# A minibinder against an archaeal thioredoxin family protein

The target is a thioredoxin family protein, or possibly one domain of it, from a Candidatus Bathyarchaeota archaeon.

Target sequence: MGVNSEMNVKVEVIGVSPPCQRCKTTEENAKKAAEKLAPEGINVEITKLNVAAQETISKYGVLASPAIAINGVVKIMGKVPDASVIERLIRQSITS

Its site consists largely of loops, which carry C20, V51, A52 and the stretch from G61 to P66, with R22, Q54 and I57 on adjoining helices. A 91-residue minibinder meets this surface with its first two helices.

Starting design: SDEEEEIKEIAMTLAQLIKQLKKNKNKEQIERFARVVETYFKTQGISDDAVVKYVEDPEEKKMLERIFKALKKARKSGEDPGEVVLKVLSN

Here is the predicted structure of the unmutated complex.
């Protein structure tokens, strides 16, 4: 829990393992969004999940890769989002 | 190219999902898988032949071909997509 208006957001980047180029780009864009949001008091934790792992399927079901989940809710699947799109989705997750 | 990388990722995703689904044969997960397949082909315009090309393992390739054929047939007949995929995975 941060000081004044700090928010903690968990972002899961979901893709194949070993990662293809689309999965790598999605992770890079999530990192760029996290870096941009940190000075604003939004603390983003990024983790990776394997789309075909039992744990992922149990939690989210069968998804198209790559996918992004924010605070346990899948927001994008089957696309490589720009960093600005991920940033907007993270901001929306805090205000909703 | 971007299209080739997308097709390769789809092939990897479907092949890996099939392997997991064959182990558990959970009908709800198989129904969701069928919807994922339809999304790839309807919204992205990607042919099943292009996807199969990038699956190297012969058994995975054959399984994927059987699943694609079963889903196309089910669309015309009105059969439940999850049931037809479950049948393919069970044989």
């Amino acid at each position: 829990m941060g000081v004044n208006s700090e928010m903690n957001v968990k972002v899961e980047v979901i893709g194949v393992s070993p990662p293809c180029q689309r999965c790598k780009t999605t992770e890079e864009n999530a990192k760029k969004a996290a870096e941009k949001l940190a000075p604003e008091g939004i603390n983003v934790e990024i983790t990776k999940l394997n789309v075909a792992a039992q744990e992922t399927i149990s939690k989210y079901g069968v998804l198209a890769s790559p996918a992004i989940a924010i605070n346990g809710v899948v927001k994008i699947m089957g696309k490589v989002p720009d960093a600005s799109v991920i940033e907007r989705l993270i901001r929306q997750s805090i205000t909703s | 190219s971007d299209e080739e990388e997308e097709i390769k990722e789809i092939a990897m995703t479907l092949a890996q999902l099939i392997k997991q689904l064959k182990k558990n044969k959970n009908k709800e997960q198989i129904e969701r898988f069928a919807r994922v397949v339809e999304t790839y082909f309807k919204t992205q315009g990607i042919s099943d032949d292009a996807v199969v090309k990038y699956v190297e393992d012969p058994e995975e390739k054959k399984m994927l071909e059987r699943i694609f054929k079963a889903l196309k047939k089910a669309r015309k007949s009105g059969e439940d997509p999850g049931e037809v995929v479950l049948k393919v995975l069970s044989n």

All structures are modeled, and every statement about binding is a prediction drawn from them rather than a measurement. Each variant is built on the best design so far and compared with it, and only improvements are carried forward. Below, residues belong to the binder unless assigned to the target.

## The edges of the interface

The first variant is E6L+R32Q. E6 on helix 1 lies against target R22, while R32 on helix 2 rests on target V62 and hydrogen-bonds to its backbone. Per the model, the pair probably boosts affinity greatly, and both mutations are kept. The new residues retain these contacts, and Q16 now reaches target V16. Leucine may suit the arginine's aliphatic stem, and glutamine supplies the hydrogen bond without a charge, but their contributions cannot be separated.

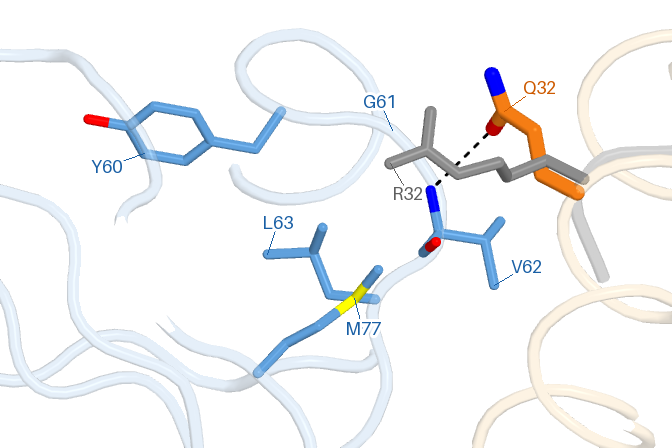
R32Q beside target G61, V62 and L63, with the old side chain gray, the new one orange and target residues blue. Each close-up shows one of several predicted models, with close polar atoms joined by dashes; a bond that most other predictions lack is treated as absent in the text.

In Q16L+Q29L, Q16 starts out touching target V16 and bonding to the backbone of target S17, and Q29 touches target I57. The complex is likely far looser than with the best design so far. L29 adds target V62, but L16 only grazes target A52, and Q20 and N24 lose their bonds to target Q54. The lost polar contacts plausibly outweigh the added nonpolar one.

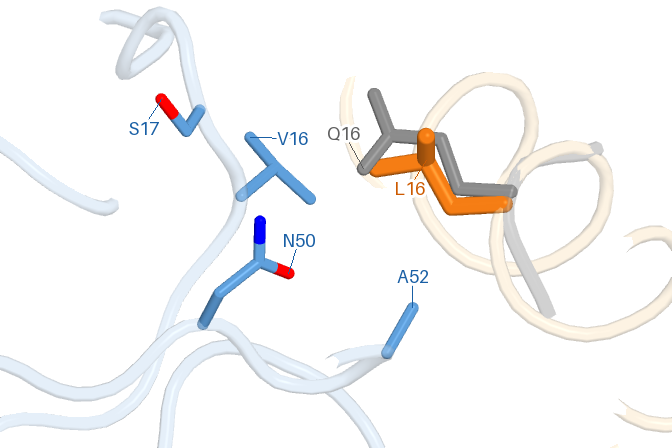
Q16L with target V16, S17, N50 and A52.

E5H+Q29F replaces E5, which touches target Q21, and again Q29, next to target I57. Following these mutations, the target is expected to be bound about as well as before. H5 adds target R22 and F29 adds target G61 and V62, while Q16 leaves target V16. Touching more residues need not bring a net gain.

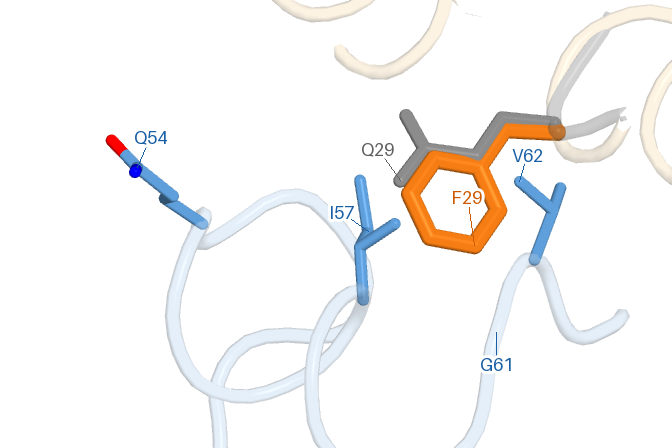
Q29F with target I57, G61 and V62.

L6F+Q32I alters the contact with target R22 and the hydrogen bond to target V62. For this variant, the interface is predicted to bind far worse. No reliable docking arrangement emerges, so contacts cannot explain the result, although isoleucine's side chain cannot form that bond.

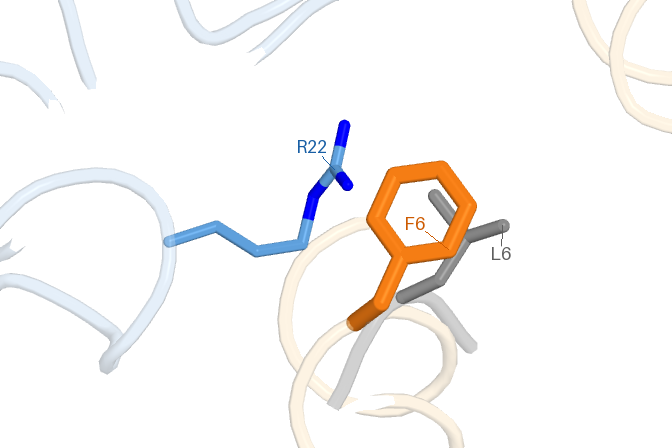
L6F near target R22, with the variant overlaid on the earlier design's pose.

## Helix 1 and the target's loops

L17H+Q20T changes L17, which sits against target A52 and V62, and Q20, which touches target I57 and bonds to target Q54. Per the model, this probably raises affinity, and both mutations are adopted. H17 contacts target V51, A52, I57 and V62 and bonds to the backbone of target L63. T20 stays against target Q54 and I57 and bonds to the backbone of target A52. Pairing these loop backbone groups seems to offset the loss of V36's contact with target L63 and Y40's bond to target S65.

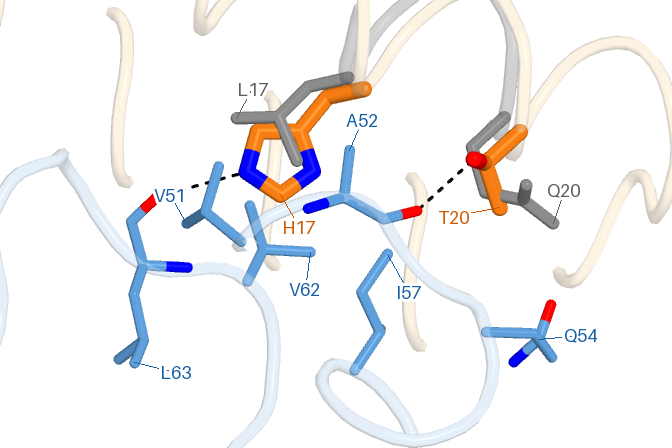
L17H+Q20T among target V51, A52, Q54, I57, V62 and L63.

Next comes E9Y+Y40H. E9 touches target C20, forms a salt bridge with target R22 and bonds to target S65; Y40 touches target A64 and bonds to the backbone of target G78. The resulting complex is likely much looser. Y9 lies against target R22, S65 and P66 without either polar link, and H40 keeps only target A64. T13 gains a bond to target S65, but H17 loses its own to target L63. The missing salt bridge is a plausible contributor.

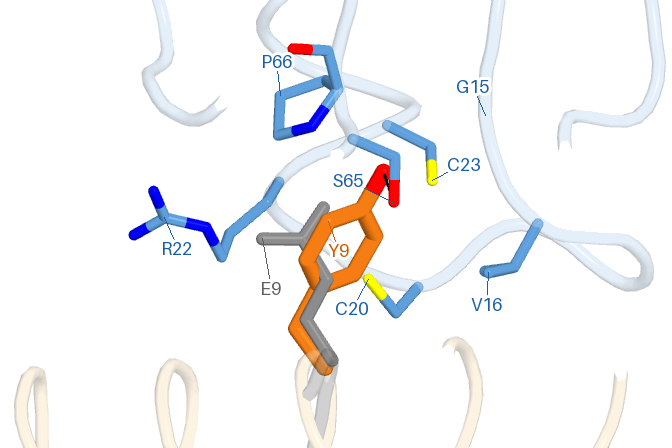
E9Y with target C20, R22, S65 and P66.

L6F+Q29S+Y40A+F41L alters the residues facing target R22 (L6), I57 (Q29), A64 (Y40 and F41) and G78 (Y40). After these mutations, the target is predicted to be bound far less well. F6 still meets target R22, but S29 scarcely reaches the target, and A40 and L41 make no lasting contact. Smaller side chains probably leave helix 2 with too little grip.

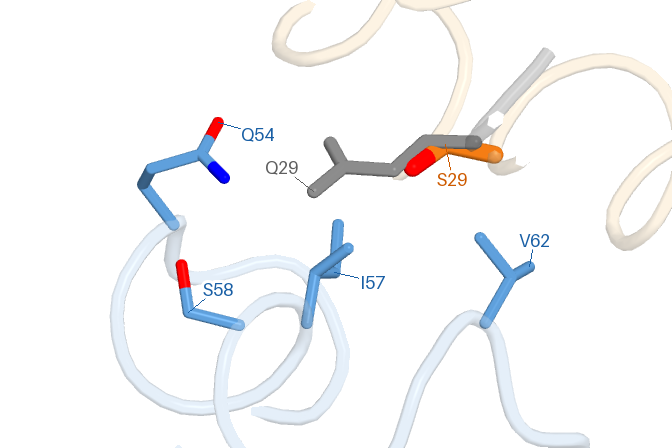
Q29S with target Q54, I57, S58 and V62.

L6A+H17Y shortens the leucine against target R22 and enlarges the histidine amid target V51, A52, I57 and V62. The modeled interface binds worse. A6 still touches target R22, and Y17 keeps the histidine's contacts while bonding to the backbones of both target V51 and L63. M12 loses target P18. These contacts offer no clear explanation, though alanine buries less surface than leucine.

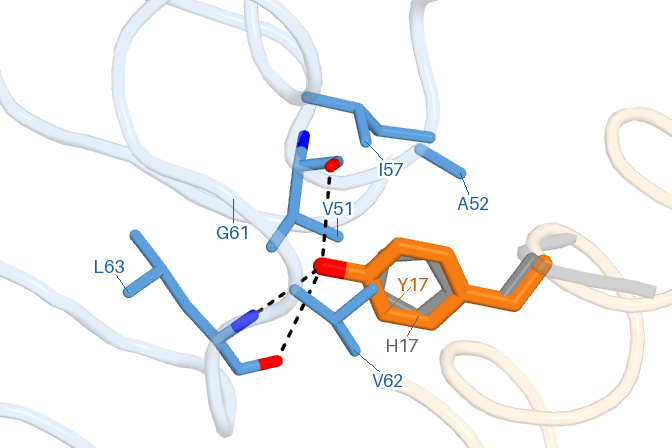
H17Y with target V51, A52, I57, V62 and L63.

M12Y+T20Q+Q32T+F41R replaces M12, on target V16 and P18; T20 and Q32, bonded to the backbones of target A52 and V62 respectively; and F41, on target A64. Per the model, affinity probably falls sharply. The binder has no dependable placement, and no single mutation can be blamed.

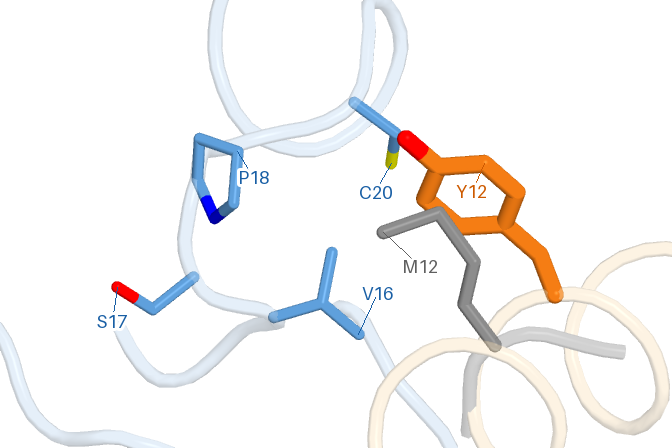
M12Y with target V16, S17, P18 and C20.

## Around target R22 and S65

E9D+T13Q shortens the acid linked to target R22 and S65 and lengthens T13, which rests on target S65. This complex is likely no different in strength from that of the best design so far. D9 keeps the salt bridge but leaves target S65, whose backbone Q13 now bonds to, and M12 loses target P18. One hydrogen bond may simply substitute for another.

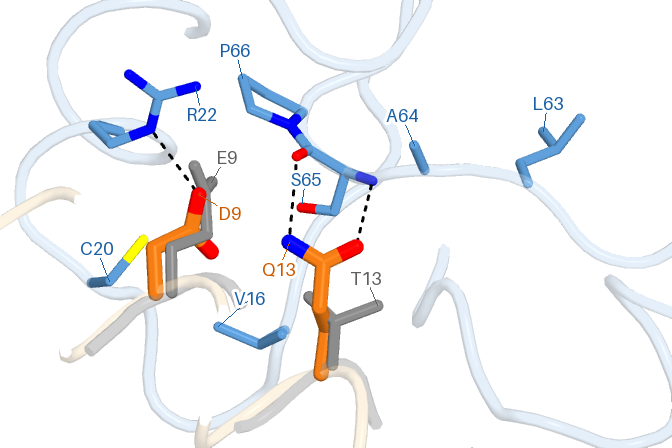
E9D+T13Q with target C20, R22, A64 and S65.

E5D+E9D+V36L+D80S shortens the same acid along with E5, next to target Q21. It also changes V36, on target V62, and D80, a loop residue without stable target contact. Following these mutations, the target is expected to be bound better, and all four are carried forward. D5 moves to target R22, D9 keeps both salt bridge and hydrogen bond, L36 spans target V62 and A64, and S80 stays off the interface. H17 switches its backbone partner from target L63 to V51, and Y40 leaves target A64. A second acid near the arginine and fuller nonpolar packing may both help, though neither is tested alone.

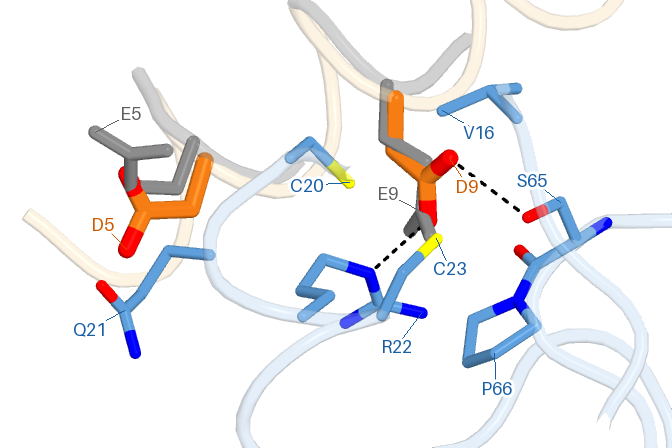
E9D+E5D with target C20, Q21, R22 and S65.

L6W+D9V+H17D+L36V changes L6 and D9 at target R22, H17 at target V51, and L36 over target V62 and A64. For this variant, the interface is computed to bind far worse. The model finds no trustworthy arrangement. Removing the salt bridge and placing a charge among nonpolar target residues are both possible causes.

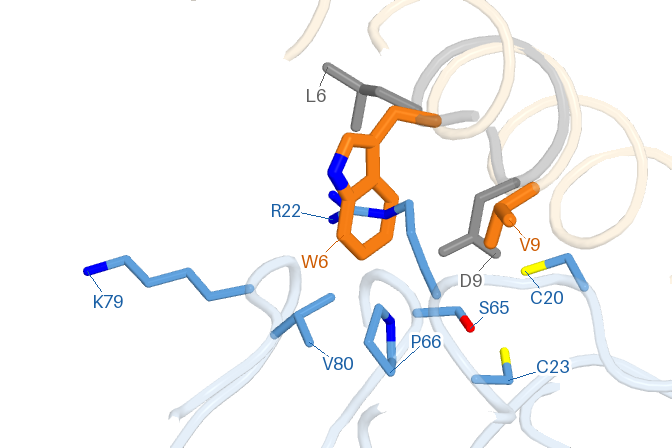
D9V+L6W near target C20, R22 and S65, overlaid on the earlier design's pose.

D5H+M12Y+T13Y+Q32K replaces the residues on target R22 (D5), V16 and P18 (M12), S65 (T13) and V62 (Q32). Per the model, these mutations probably lower affinity greatly. H5 shifts to target Q21, Y12 touches target V16 and C20, and Y13 spreads across target V51, L63, A64 and S65, bonding to the backbone of target L63. Yet D9, H17 and position 32 all lose their hydrogen bonds, suggesting that the large rings disturb the polar fit.

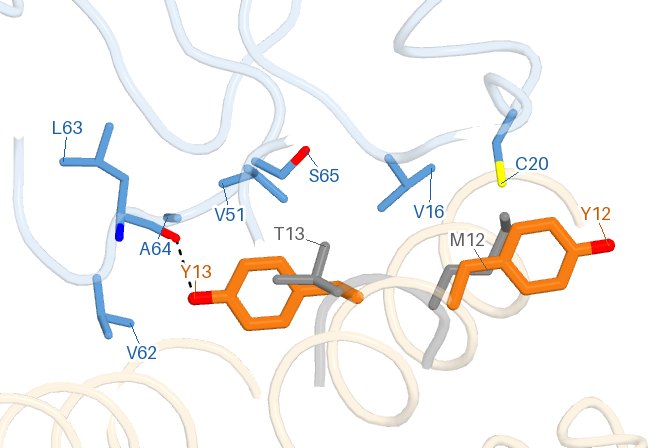
T13Y+M12Y with target V16, C20, V51, L63 and S65.

## Helix 2 and the surface around target V62

In L6M+N24V+Q32T+L36P, the outgoing L6 touches target R22, N24 bonds to target Q54, Q32 bonds to target V62, and L36 covers target V62 and A64. The complex is likely far looser. M6 stays on target R22, but V24 and T32 only brush their partners and P36 has no stable contact. Besides the lost hydrogen bonds, proline probably distorts helix 2.

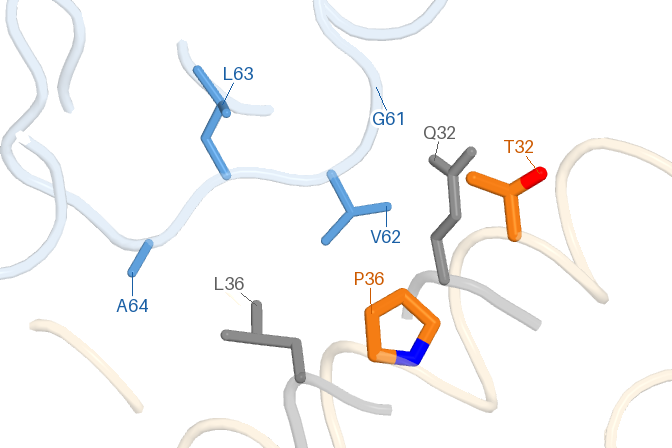
L36P+Q32T with target G61, V62, L63 and A64.

L6W+F33Q changes the leucine on target R22 and the phenylalanine on target V62. With these mutations, the target is predicted to be bound much more weakly. No credible binding geometry is available to explain why, but every variant with an aromatic ring at position 6 has fared poorly, always alongside other mutations.

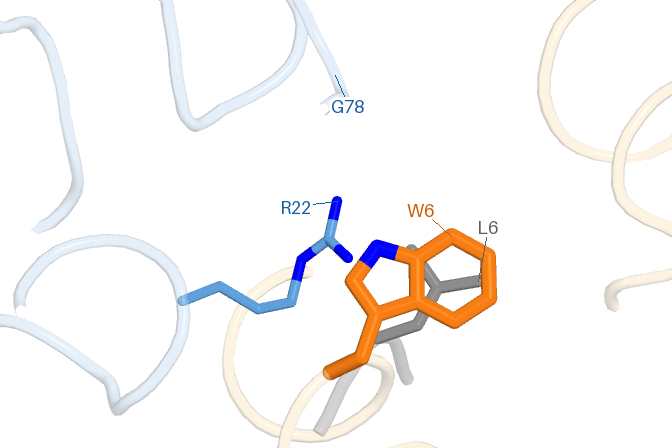
L6W near target R22 and G78, overlaid on the earlier design's pose.

D9E+T20A+F33H+L36F alters D9's links to target R22 and S65, T20's bond to target A52, and the packing of F33 and L36 on target V62. The modeled interface binds far worse. E9 preserves the acid's contacts, and F36 covers target V62, L63 and A64. However, A20 loses the hydrogen bond, H33 hardly reaches target V62, and both A20 and H17 are off target I57. These losses seem likelier causes than the longer acid.

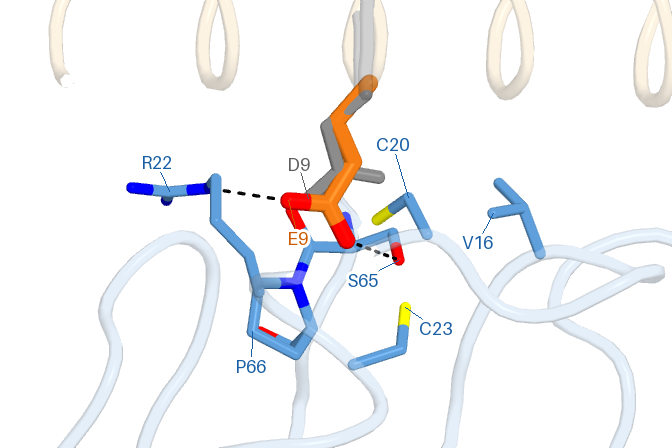
D9E with target C20, R22 and S65.

N24D+Q32V replaces the amides that bond to target Q54 and the backbone of target V62. Per the model, the pair probably lowers affinity. D24 makes only glancing contact, and V32 touches target V62 without bonding. T20 also leaves target Q54, and H17 switches its bond back to target L63. The loss of both amide hydrogen bonds is a reasonable explanation.

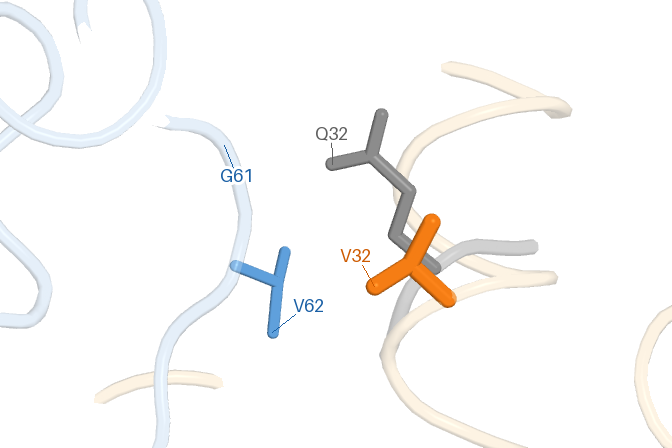
Q32V with target G61 and V62.

## What the target asks of a binder

The best design overall carries E5D+E6L+E9D+L17H+Q20T+R32Q+V36L+D80S. It has a confidently modeled interface and is predicted to bind far better than the starting design.

Final design: SDEEDLIKDIAMTLAQHIKTLKKNKNKEQIEQFARLVETYFKTQGISDDAVVKYVEDPEEKKMLERIFKALKKARKSGESPGEVVLKVLSN

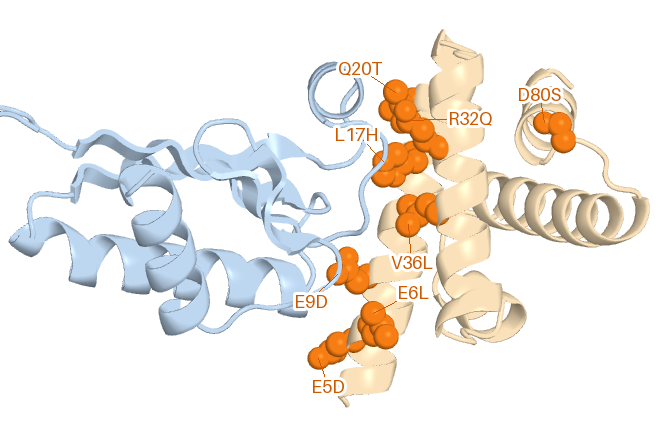
The whole final complex, with the target pale blue, the binder pale orange and side chains that differ from the start as orange spheres.

Because the mutations came in groups, preferences at single positions remain inferences. At target R22, the predictions favor an acid at position 9, either aspartate or glutamate, that also bonds to target S65, with leucine at 6 and aspartate at 5 alongside. Around target V51, A52 and I57, they favor histidine at 17 and threonine at 20, which combine packing with backbone hydrogen bonds. Over target V62 and A64, they favor nonpolar F33 and L36. The amides Q16, N24 and Q32 supply hydrogen bonds to target S17, Q54 and V62 respectively.

The predictions argue against aromatic rings at 6, 12 and 13, removal of the acid at 9, a charge at 17, polar replacements at 33, proline within helix 2, and nonpolar substitutes for the hydrogen-bonding amides. Added bulk is not favored when it comes at the expense of those polar links.